Researcher: The target is a LytTR family transcriptional regulator from Pinibacter, possibly a single domain of it.

Target sequence: MKSYFFVRHNSMMHKVNFSEIVFIEGCRNYVKIHTQVNMFMSLANMKDLEDVLPGDQFIRIHKSFIVNVDKINLLSKNEVCINKQQCFPVGETFRDKVDSFISSNLI

Starting nanobody: EVQLVESGGGLVQAGGSLRLSCVASGIDVDLSALAWYRQPPGNERDWVATIVQEDLYYADSVKGRFTVSRDNAKNTLYLQMNSLEPEDTATYYCWDIVLRIWGQGTLVTVSS

Modeller: Every structure and binding effect here is computed, not measured.

Researcher: Numbering each chain sequentially, what do Q53N and Y57E in CDR2 do, together with R100K in CDR3?

Modeller: They are predicted to diminish binding sharply. In the starting design, Q53 hydrogen-bonds to target S64, Y57 hydrogen-bonds to target H62 and lies against P89, and R100 rests on target Q86. The variant has no reliable placement, and the blame can't be divided among the three mutations.

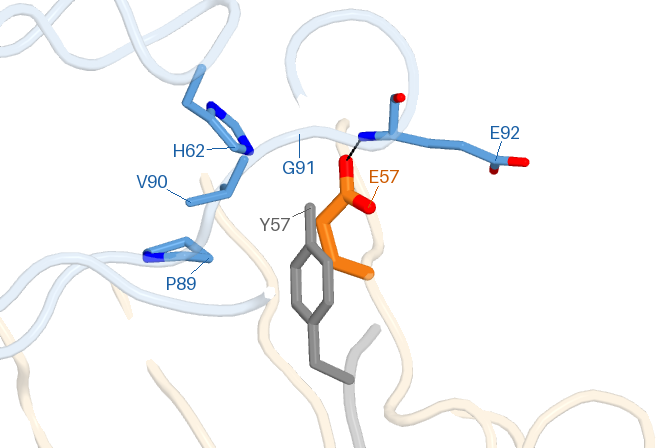
Y57E near target H62 and P89, with the old side chain gray, the new one orange and target residues blue. These views use one predicted model apiece and draw its polar contacts as dashes; the discussion ignores those that don't recur across predictions.

Researcher: What about A33I in CDR1 with D55S in CDR2?

Modeller: That is expected to be a much weaker binder. A33 only grazes target F65, while D55 hydrogen-bonds to target H62 and forms a salt bridge with K63. Isoleucine adds bulk and serine removes the charge. Either could matter, but the new pose is too uncertain to tell.

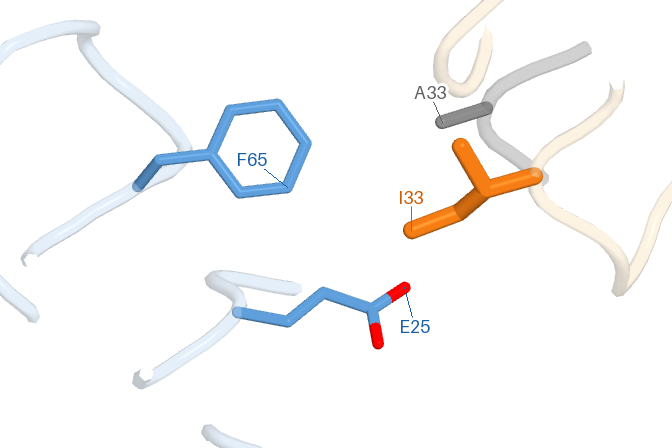
A33I beside target E25 and F65.

Researcher: And R100S alone?

Modeller: Predicted binding is reduced. Arginine lies along target Q86, whereas serine makes a hydrogen bond to it. That bond apparently doesn't repay the surface contact lost with the longer side chain.

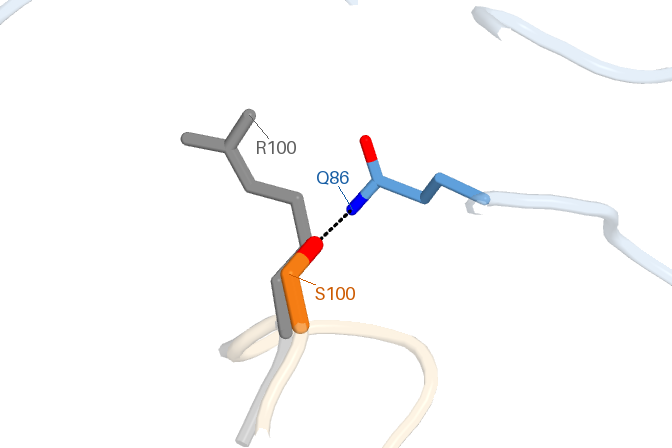
R100S beside target Q86.

Researcher: The next step pairs V52T and Q53R in CDR2.

Modeller: The pair is predicted to bind far more weakly, with no trustworthy pose. V52 nestles against the rings of target H62, F65 and P89, where threonine's hydroxyl may be unwelcome. Arginine at 53 could also bring a positive charge near target K63, so both mutations are suspects.

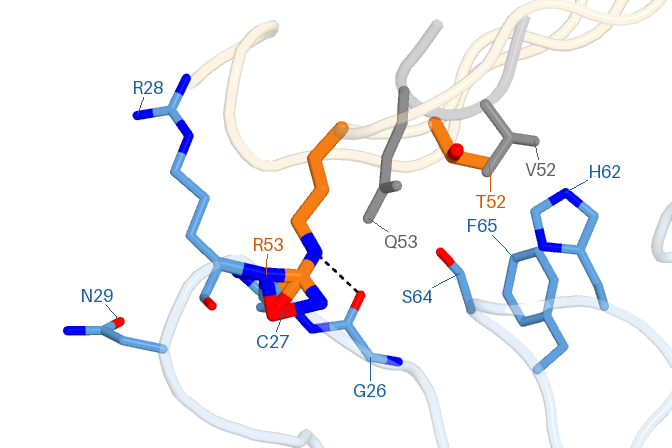
Q53R and V52T with target R28, H62, S64 and F65.

Researcher: How do D30N and L31V in CDR1 fare alongside Y57W?

Modeller: Predicted binding falls steeply. D30 forms a salt bridge with target R28, and L31 leans on the same arginine. The mutations neutralize the first, shorten the second and enlarge the ring next to target H62. Without a dependable structure, the cause stays open.

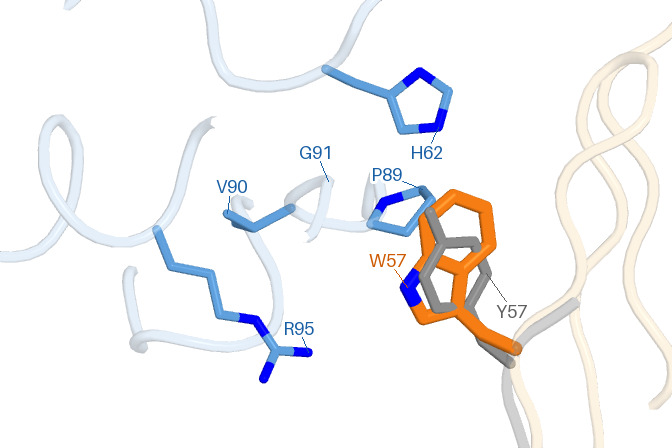
Y57W with target H62, P89 and G91.

Researcher: What happens with D55Y by itself?

Modeller: It is predicted to diminish binding. Tyrosine still touches target H62 and K63, but gives up aspartate's hydrogen bond and salt bridge. This spot seems to value a polar partner over extra surface. The starting sequence remains the working design.

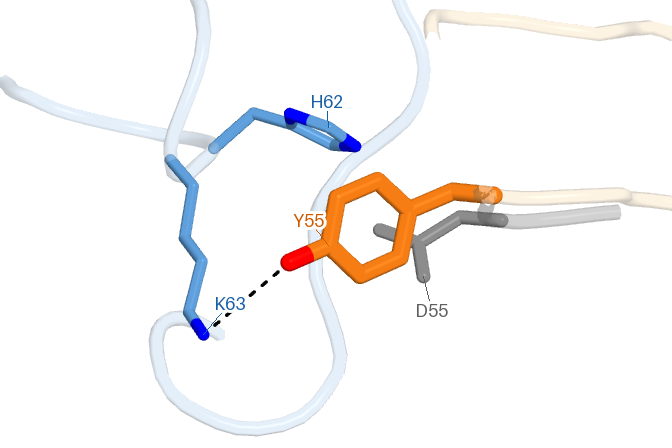
D55Y beside target H62 and K63.

Researcher: Then T50R with Q53S, both in CDR2?

Modeller: This one is expected to be a stronger binder, and it becomes the working design. R50 keeps threonine's contact with target P89 and reaches E79 for a salt bridge. S53 loses the hydrogen bond to target S64 and now only brushes it and K63. Elsewhere, binder V98 gains contact with target F65. The new charge pair may help, but this step doesn't separate the two mutations.

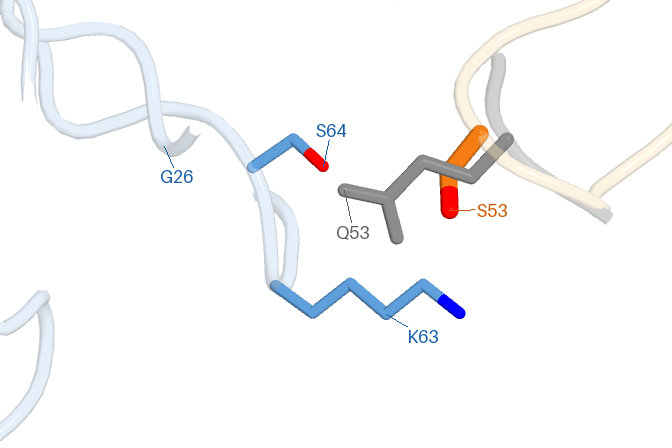
Q53S near target G26, K63 and S64.

Researcher: From there, what do S53G and R100Y do?

Modeller: Predicted binding is greatly reduced, and the nanobody can't be placed with confidence. S53 has little contact to lose, though glycine could loosen the loop. Tyrosine puts a rigid ring where flexible arginine meets target Q86. Both explanations are conjecture.

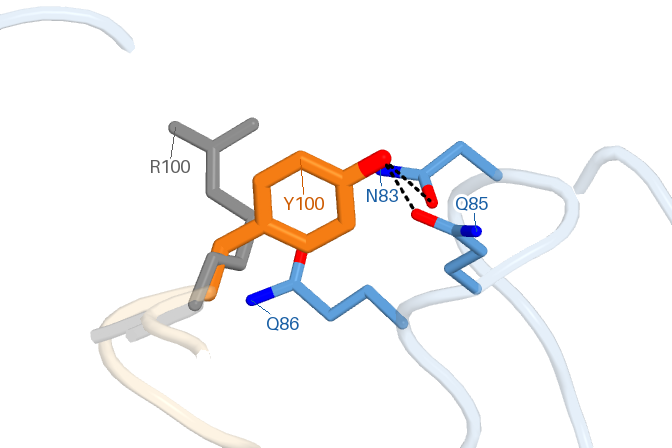
R100Y near target N83, Q85 and Q86.

Researcher: And the single mutation Y57R?

Modeller: It is expected to make a far weaker binder. No convincing pose replaces the one in which tyrosine engages target H62 and P89. I infer that a charged group suits those two rings poorly.

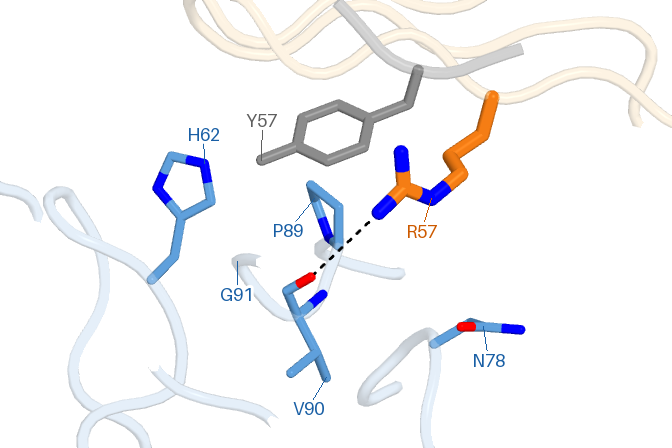
Y57R with target H62, N78 and P89.

Researcher: What about the opposite charge, Y57E, paired with R100N?

Modeller: Again the variant is predicted to bind much more weakly, and its pose is unresolved. Glutamate may share arginine's difficulty beside target P89. However, asparagine also shortens the side chain resting on target Q86, so position 57 may not be solely responsible.

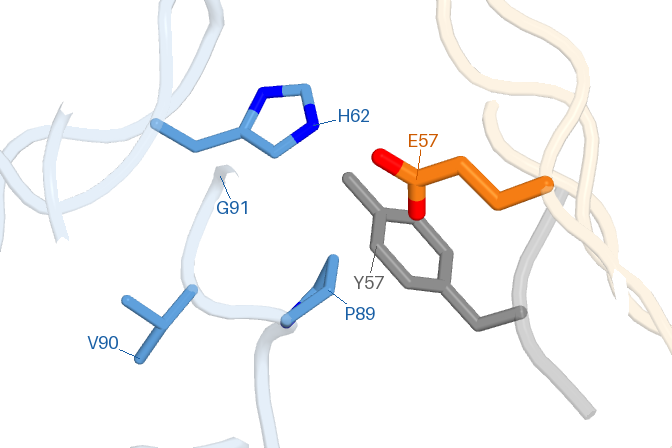
Y57E with target H62, P89 and V90.

Researcher: This step combines R50T, back to the original residue, with W95N and R100I in CDR3.

Modeller: Predicted binding is improved, and all three carry forward. T50 stays on target P89 but loses the salt bridge to E79. N95 hardly reaches target Q85, which tryptophan covered and held by a backbone hydrogen bond. I100 now spans both Q85 and Q86 of the target.

The framework joins in too: binder Y37 and R45 hydrogen-bond to target E79 and Q85 respectively, and binder W47 meets target N78. Meanwhile, binder D30 and L31 leave target R28, and binder D55 loses its bond to target H62. The nanobody appears to settle differently, and no single mutation can take the credit.

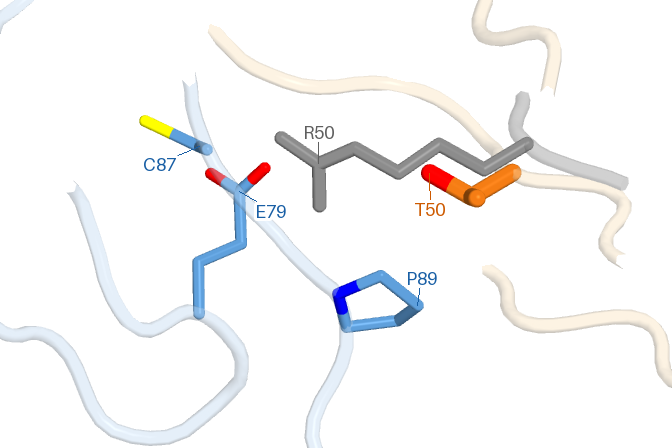
R50T with target E79, C87 and P89.

Researcher: With that as the working design, how do V98W and I100L in CDR3 do?

Modeller: They are predicted to diminish binding severely. V98 sits against target F23, E25 and F65, with its backbone hydrogen-bonded to Q86. Tryptophan may be too large there, while leucine changes the shape presented to target Q85 and Q86. No credible pose emerges to distinguish these effects.

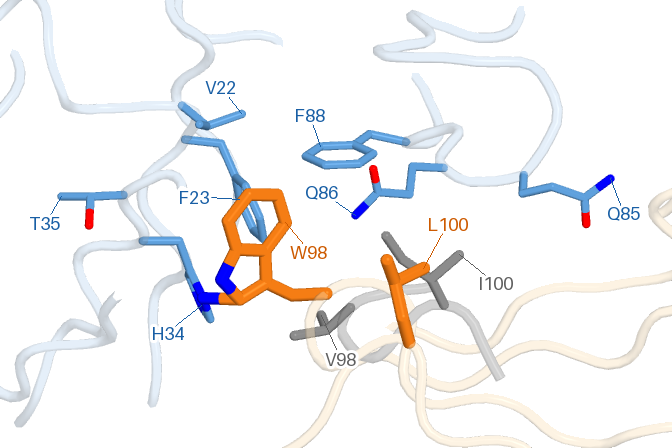
V98W and I100L with target F23, H34, Q85 and Q86.

Researcher: And I100H on its own?

Modeller: It is predicted to bind more weakly. Histidine contacts the same two target glutamines, but binder R45 and framework W102 both lose hydrogen bonds to target Q85. The ring probably disturbs an arrangement that isoleucine supports.

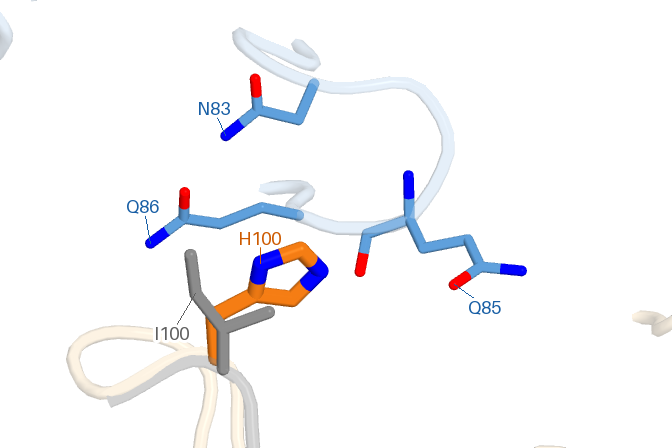
I100H near target N83, Q85 and Q86.

Researcher: What comes of Y57G with the CDR3 mutations I97L and V98D?

Modeller: A large drop in predicted binding, with no settled pose. Glycine removes the side chain covering target H62, P89 and G91. Leucine reshapes the residue lying on target F88, and aspartate could place a negative charge near target E25 and its nonpolar neighbours. Any of these might contribute.

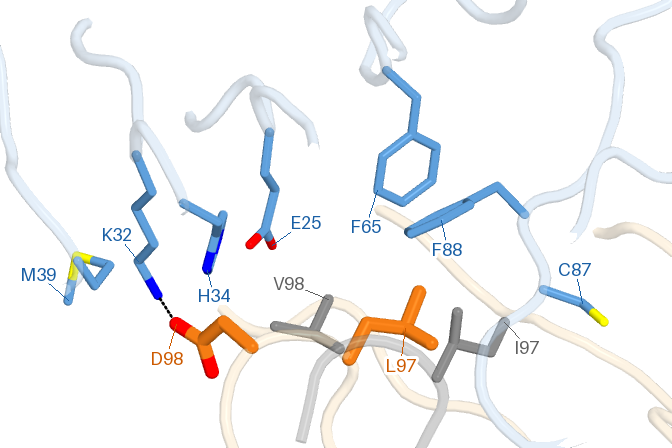
V98D and I97L with target E25, F65 and F88.

Researcher: Next are V52N, D55W and I100E.

Modeller: The result is expected to be a much weaker binder, and its position on the target is uncertain. Asparagine brings a polar group to target F65 and P89, tryptophan cannot keep the salt bridge to target K63, and glutamate replaces the nonpolar contact with target Q85 and Q86. Their individual costs are unknown.

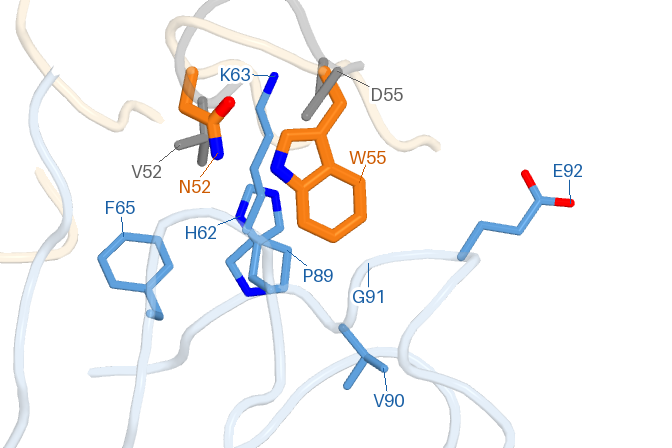
D55W and V52N, laid onto the earlier design's pose, with target H62, K63, F65 and P89.

Researcher: What about two tyrosines, I97Y and V98Y?

Modeller: Predicted binding is heavily reduced. Both original residues hydrogen-bond to target Q86 through their backbones, while their compact side chains meet target F88 and F23 respectively. Two large rings might push that backbone away, though no reliable pose is available to show it.

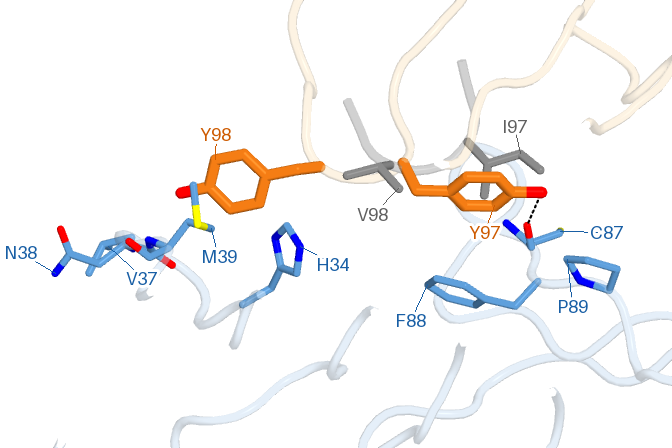
V98Y and I97Y near target H34, M39 and F88.

Researcher: And Y57M?

Modeller: It is predicted to boost binding and becomes the working design. Methionine keeps contact with target H62 and P89, but loses tyrosine's hydrogen bond to H62 and its contact with G91. Binder D55 regains its own bond to H62 while giving up the salt bridge to target K63. Binder V52 leaves target P89, and binder W102 gains a bond to the backbone of target Q85. A flexible, uncharged side chain may let these neighbours settle better, so tyrosine's hydroxyl seems dispensable.

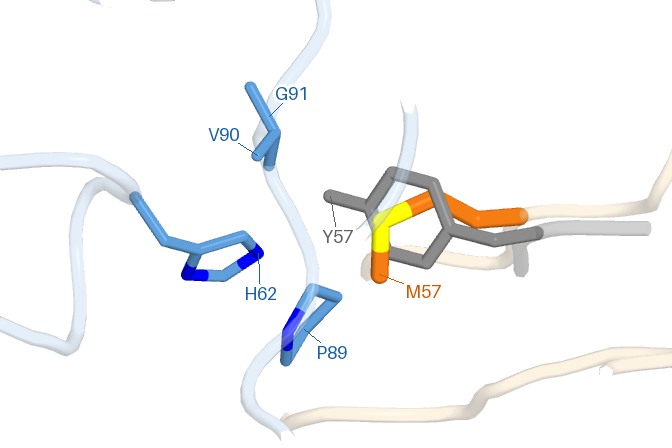
Y57M with target H62, P89, V90 and G91.

Researcher: Which design comes out best overall?

Modeller: That last one, which differs from the start by Q53S, Y57M, W95N and R100I. It is predicted to bind far more tightly than the starting nanobody, and its interface is modelled with confidence.

Final sequence: EVQLVESGGGLVQAGGSLRLSCVASGIDVDLSALAWYRQPPGNERDWVATIVSEDLMYADSVKGRFTVSRDNAKNTLYLQMNSLEPEDTATYYCNDIVLIIWGQGTLVTVSS

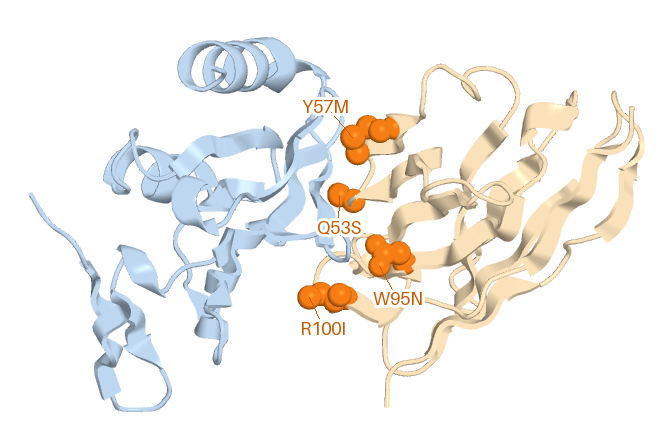
The final complex, with the target pale blue, the binder pale orange and the side chains that differ from the start as orange spheres.

Researcher: So what does this target want from a binder?

Modeller: The predictions favor modest nonpolar side chains over its exposed rings. On the binder, V52 covers target H62 and F65, M57 covers H62 and P89, I97 meets F88, and V98 meets F23 and F65. They also favor isoleucine at binder position 100, against target Q85 and Q86.

Polar contacts complete the site. Binder D55 bonds to target H62, and the backbone of binder residues 97 and 98 bonds to target Q86. From the framework, Y37 engages target E79, D60 pairs with target K77, and R45 and W102 hold target Q85.

The clearest things to avoid, from single mutations, are arginine at binder position 57, tyrosine at 55, and serine or histidine at 100. Polar residues at 52 and bulky or charged ones at 97 and 98 also look unfavorable, though that evidence comes only from combined mutations.